# A nanobody against a bacterial EndoU nuclease domain-containing protein

The target is an EndoU nuclease domain-containing protein from Gammaproteobacteria.

Target sequence: MKADYTKKGKPTGGHTLLYGDVRIVPGTESVPDVAGVYKATIQVPDPANPGQWITKTSNNSTNTMFPKEWDEIRVKTEVDAAWNDPNKIVQGDKWISVTPSGVKVEGWISPRTTVYPVYQSPKKP

Starting nanobody, numbered sequentially rather than by an antibody scheme: QVQLVESGGGLVQPGGSLRLSCAASGIIARFSDMGWYRQAPGKQRELVARSYTGGYAKYADSVKGRFTISRDNDKSTVYLQMNSLKPEDTAVYYCNIYYSSVFTGSDYDSWGQGTQVTVSS

All structures and binding outcomes described here come from computation, and none has been measured.

## 1. Y56L and Y99L

The Y56L/Y99L mutant shows much poorer predicted binding than the starting design, which remains the template, the best design so far. Binder Tyr56, in CDR2, lies against target Val34, Ala35 and Gly102 and hydrogen-bonds to the backbone of target Ser101, a bond leucine cannot make. Binder Tyr99, in CDR3, rests on target Ile96. The mutant cannot be placed reliably, so its contacts are unknown.

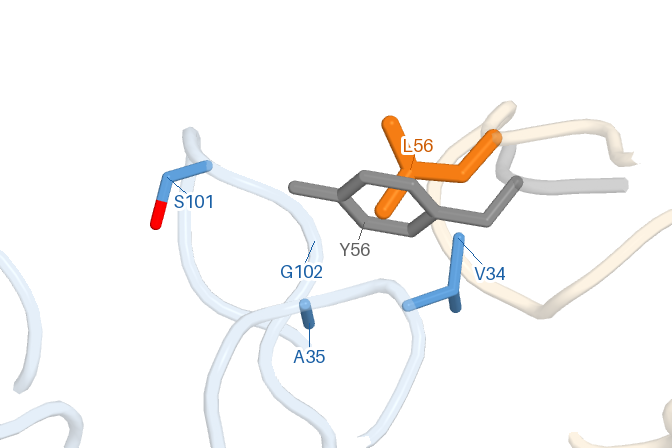
Y56L beside target Val34, Ala35, Ser101 and Gly102, with the old side chain gray, the new one orange and target residues blue. Here and below, any dashes link polar atoms that lie close in one sampled model; the discussion ignores those that don't recur across predictions.

## 2. Y52P and N96R

If we introduce Y52P and N96R, we see far looser predicted binding, with no dependable pose. In the template, binder Tyr52 meets target Val34 and Gln120, and binder Asn96 meets target Lys123. Proline removes an aromatic surface and arginine brings positive charge toward a lysine; either could be responsible.

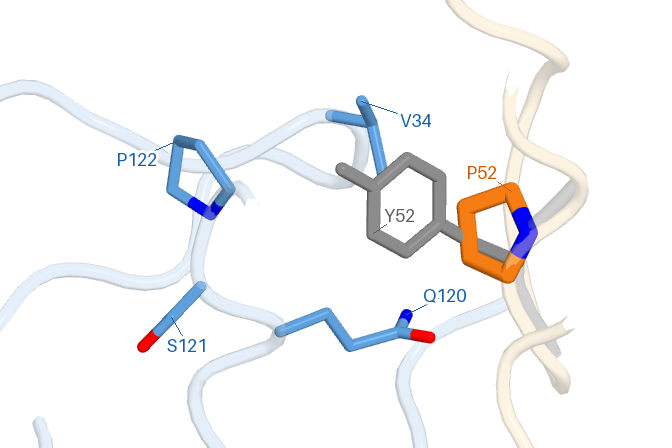
Y52P, overlaid on the template pose, with target Val34, Gln120, Ser121 and Pro122.

## 3. S32A and V102P

Placing S32A in CDR1 and V102P in CDR3 is predicted to strongly disfavor binding. Binder Ser32 has no lasting contact, and binder Val102 only grazes target Glu106 and Tyr116, so lost contacts explain little. Proline may distort the loop, although the mutant's geometry is uncertain.

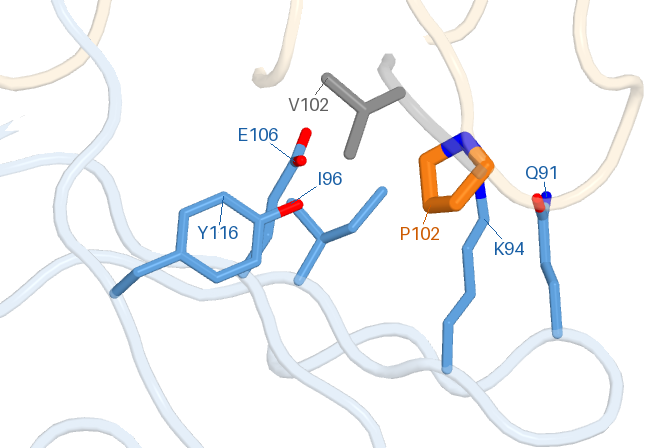
V102P, overlaid on the template pose, with target Lys94, Glu106 and Tyr116.

## 4. D33Q and F103W

If the binder undergoes D33Q and F103W, its complex is expected to form less readily. Binder Asp33 brushes target Gln120 and Ser121, whereas binder Phe103 sits against target Lys94, Trp108 and Tyr116. The larger indole may fit poorly there, but no reliable pose confirms this.

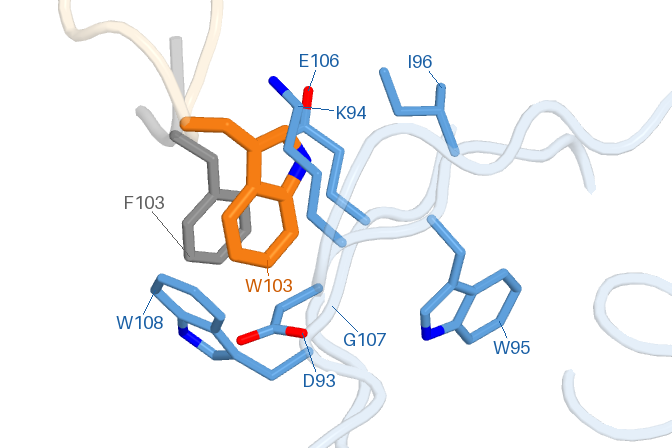
F103W, overlaid on the template pose, with target Lys94, Trp95, Ile96 and Trp108.

## 5. R30S and T53R

Carrying R30S and T53R, the modelled complex appears far less stable than the template and has no clear arrangement. Binder Arg30 originally forms a salt bridge with target Asp85 and a hydrogen bond to the backbone of target Asn87, probably beyond serine's reach. Binder Thr53 fits against target Val98 and Lys104, where arginine could bring crowding and repulsion.

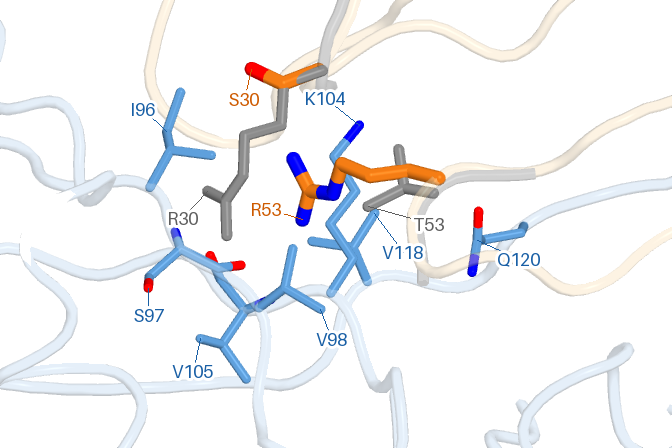
T53R and R30S, overlaid on the template pose, with target Val98, Lys104 and Gln120.

## 6. R50L and T104Y

The R50L/T104Y mutant shows much poorer computed binding and cannot be positioned with confidence. In the template, binder Arg50 lies against target Lys123, while binder Thr104 scarcely reaches target Gln91 and Lys94. Shortening the first side chain or enlarging the second could explain the loss.

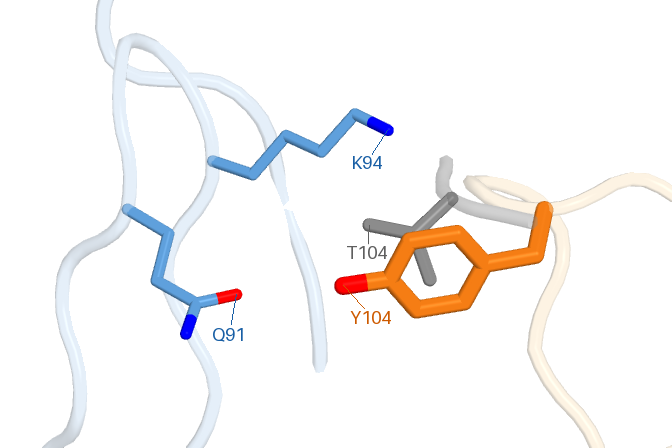
T104Y with target Gln91 and Lys94.

## 7. S100R and V102R

If we introduce S100R and V102R, predicted binding becomes far looser. Binder Ser100 lightly touches target Lys104 and Glu106, and binder Val102 also borders that glutamate. Arginine could in principle pair with it, but no convincing pose emerges. Two long cations may be too much near the target's lysines.

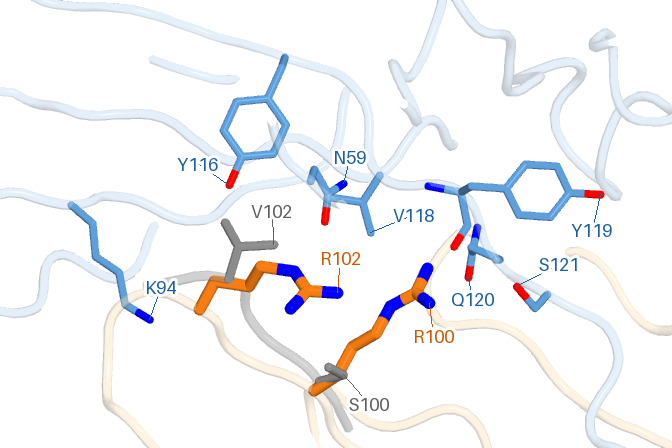
V102R and S100R, overlaid on the template pose, with target Lys94, Tyr116, Val118 and Gln120.

## 8. S101Y and F103L

Together, S101Y and F103L within CDR3 strongly disfavor modelled binding, leaving the new contacts undefined. Tyrosine adds bulk where binder Ser101 just reaches target Glu106. Leucine removes the binder ring that meets target Trp108 and Tyr116, and may fill that aromatic neighborhood less well.

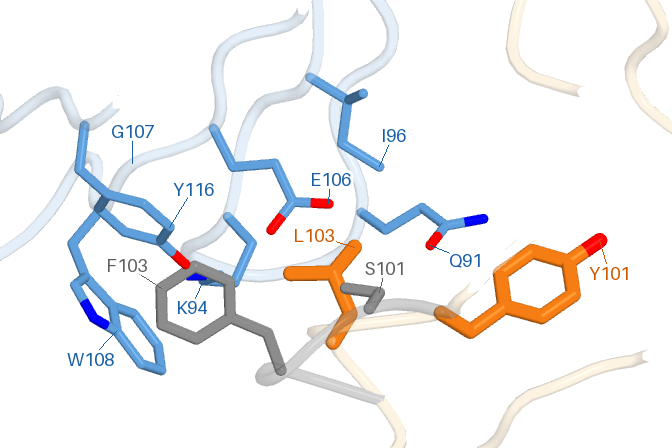
F103L and S101Y with target Lys94, Glu106, Trp108 and Tyr116.

## 9. Y56T and F103Y

If the binder undergoes Y56T and F103Y, its complex is predicted to form much less readily. Threonine is probably too short to replace binder Tyr56 against target Val34 and Ala35, and the new hydroxyl at binder position 103 may be costly to bury. Without a trustworthy pose, both explanations stay tentative.

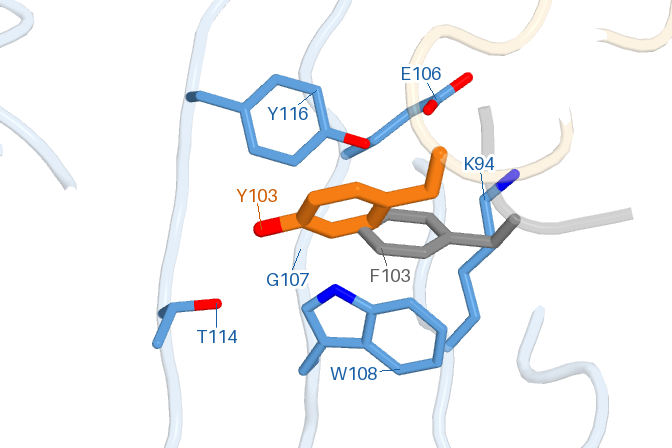
F103Y with target Lys94, Glu106, Trp108 and Tyr116.

## 10. S101A and T104K

Carrying S101A and T104K, the computed complex appears less stable than the template. Binder Ser101 originally skims target Glu106, and binder Thr104 skims target Gln91 and Lys94; neither replacement holds a steady contact. Losing a hydroxyl near the glutamate, or adding positive charge near the lysine, may account for the decline.

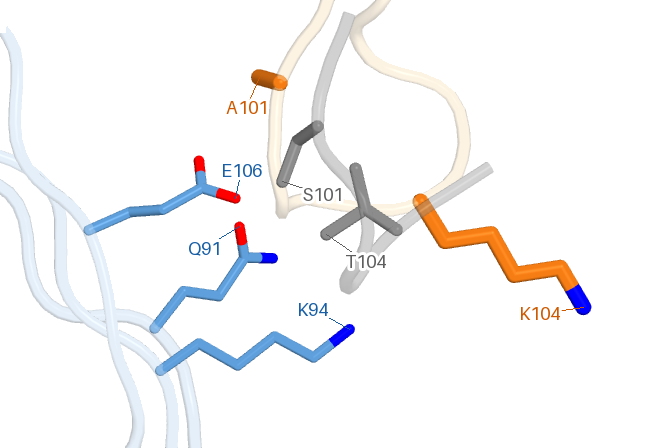
S101A and T104K with target Gln91, Lys94 and Glu106.

## 11. G54P and Y99T

The G54P/Y99T mutant shows much poorer predicted binding, so the starting design is still the template. Binder Gly54 lies at the edge of target Val98 and Gly102, and may need a backbone shape that proline forbids. Threonine offers target Ile96 less surface than binder Tyr99 does. The mutant's own contacts are unresolved.

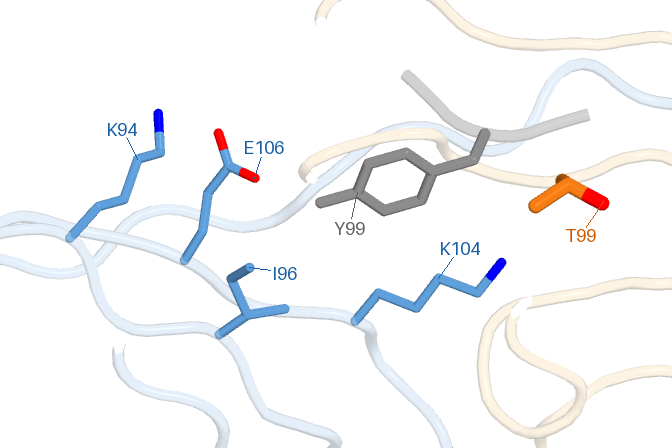
Y99T with target Lys94, Ile96, Lys104 and Glu106.

## 12. Y99E and V102T

If we introduce Y99E and V102T, we see tighter predicted binding, and this mutant becomes the template. Binder position 99 trades packing against target Ile96 for a salt bridge with target Lys104. Binder Thr102, similar in size to valine but bearing a hydroxyl, hydrogen-bonds to target Lys94 and Glu106, and its backbone also bonds to that lysine. Binder Phe103 gains contact with target Ile89.

Both substitutions supply polar partners to charged side chains on the target's strands. This plausibly explains the gain, though neither is tested alone.

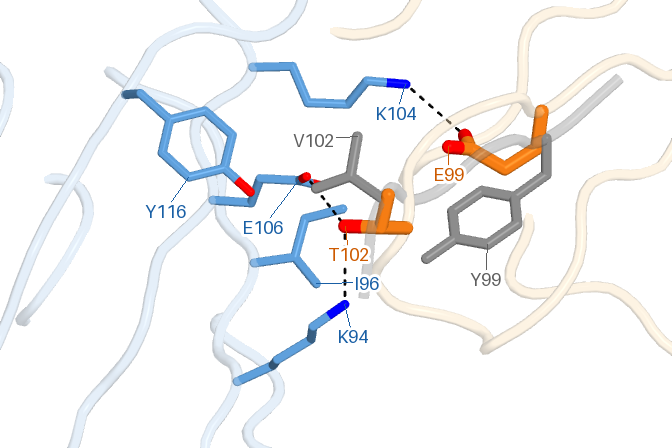
V102T and Y99E with target Lys94, Ile96, Lys104 and Glu106.

## 13. F31Y and D33G

Within CDR1, F31Y and D33G are predicted to favor binding, and they join Y99E and V102T in the template. Like the phenylalanine before it, binder Tyr31 covers target Ile89, Ile96, Ser97 and Val98 and makes a backbone hydrogen bond to target Lys104. It no longer packs against that lysine, but its hydroxyl bonds to the backbone of target Asn87.

Binder Gly33 gives up a marginal contact with target Gln120 and may let the loop adjust. Elsewhere, binder Tyr52 gains packing against target Pro122, while binder Tyr37 loses its packing against target Lys123. The credit belongs to the pair.

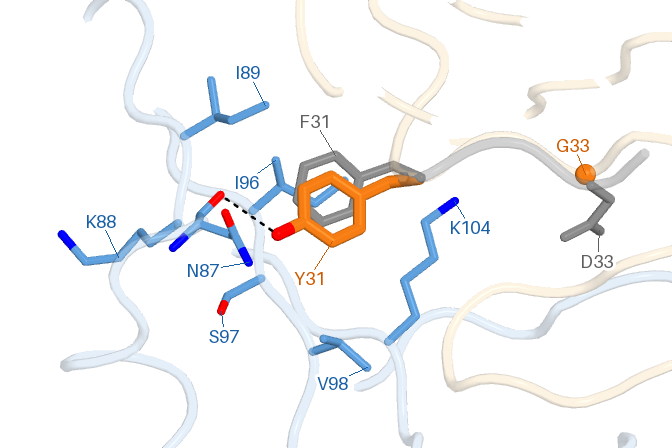
F31Y and D33G with target Asn87, Ile89, Ile96, Val98 and Lys104.

## 14. G54E and N96L

If the binder undergoes G54E and N96L, its complex is expected to form far less readily than the new template's. Glutamate may crowd target Val98 and Gly102, which binder Gly54 only grazes. Leucine removes the polar amide of binder Asn96 beside target Lys123. No dependable pose distinguishes these possibilities.

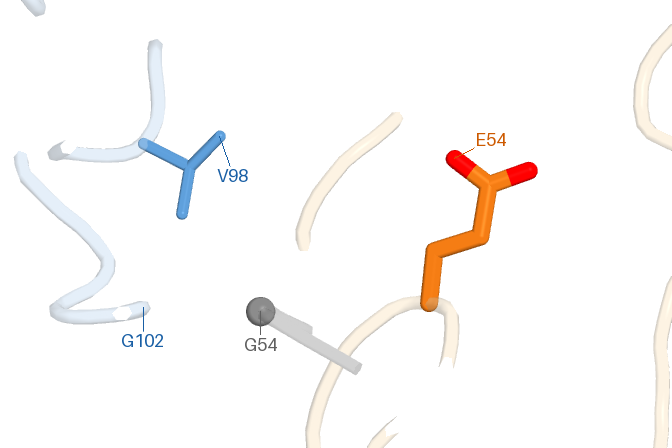
G54E, overlaid on the template pose, with target Val98 and Gly102.

## 15. F103Y and Y108I

Carrying F103Y and Y108I, the modelled complex appears much less stable than the template, and its geometry is uncertain. In this template, binder Phe103 nestles among target Ile89, Gln91, Lys94, Trp95 and Ile96, where a hydroxyl may fit badly. Binder Tyr108 has no persistent target contact but could support CDR3.

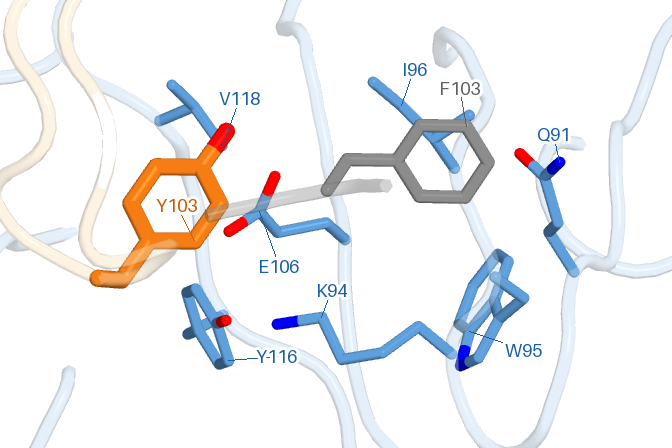
F103Y, overlaid on the template pose, with target Gln91, Lys94, Trp95 and Ile96.

## 16. R30F and F103Y

The R30F/F103Y mutant shows much poorer predicted binding and no settled pose. Binder Arg30 now only rests against target Asn87, a polar neighbor that phenylalanine may suit less well. Every mutant containing F103Y fares badly, which casts suspicion on that hydroxyl without isolating its effect.

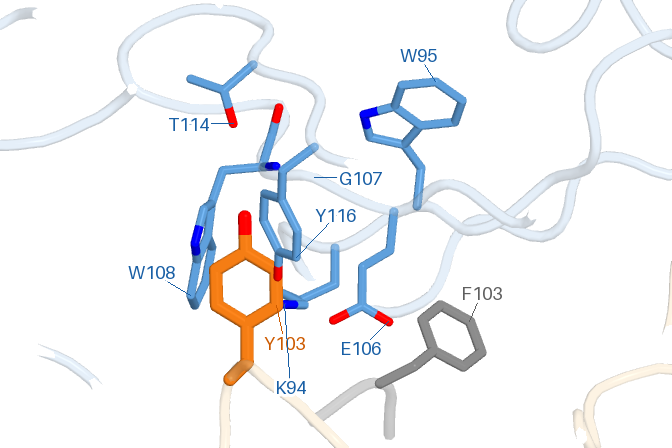
F103Y, overlaid on the template pose, with target Lys94, Trp95, Trp108 and Tyr116.

## 17. Y31I and Y52M

If we introduce Y31I and Y52M, we see far looser computed binding, and the template is kept. Isoleucine cannot reproduce the hydrogen bond from binder Tyr31 to target Asn87. Methionine lacks the flat face that binder Tyr52 presents to target Val34, Gln120 and Pro122. Lost aromatic packing is a likely cause, although the mutant cannot be placed reliably.

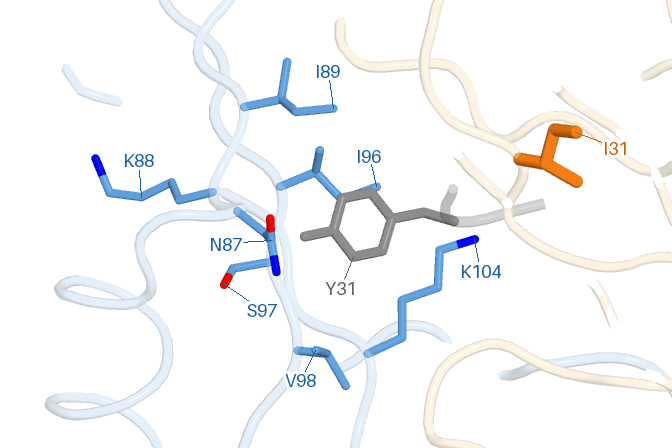
Y31I, overlaid on the template pose, with target Asn87, Ile89, Ile96 and Val98.

## What this target wants from a binder

The best design carries F31Y, D33G, Y99E and V102T. It is predicted to bind far better than the starting nanobody, and its interface is modelled with moderate confidence.

Final sequence: QVQLVESGGGLVQPGGSLRLSCAASGIIARYSGMGWYRQAPGKQRELVARSYTGGYAKYADSVKGRFTISRDNDKSTVYLQMNSLKPEDTAVYYCNIYESSTFTGSDYDSWGQGTQVTVSS

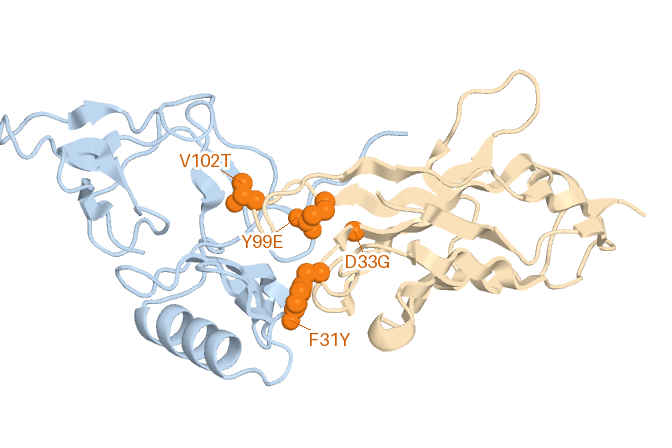
The whole final complex, with the target pale blue, the binder pale orange and side chains that differ from the start as orange spheres.

The predictions favor aromatic side chains at four binder positions. Tyr31 and Phe103 cover the target's strand surface around Ile89 and Ile96, while Tyr52 and Tyr56 meet the target's loop at Val34. Beside this packing, they favor matched polar partners: binder Glu99 for target Lys104, binder Thr102 for target Lys94 and Glu106, and binder Ser101 for the same glutamate.

Near the target's C terminus, Lys123 forms a salt bridge with binder Asp109 and is surrounded by binder Arg50, Asn96, Tyr98 and Trp111. The binder's framework residues Tyr37 and Arg45 support target Pro125.

Because all substitutions come in pairs, the cautions are inferences. The predictions favor keeping the four rings, with phenylalanine in particular at binder position 103, and keeping binder positions 33, 54, 100 to 102 and 104 small. They argue against proline at binder positions 52, 54 and 102, and against adding arginine or lysine opposite this lysine-rich surface.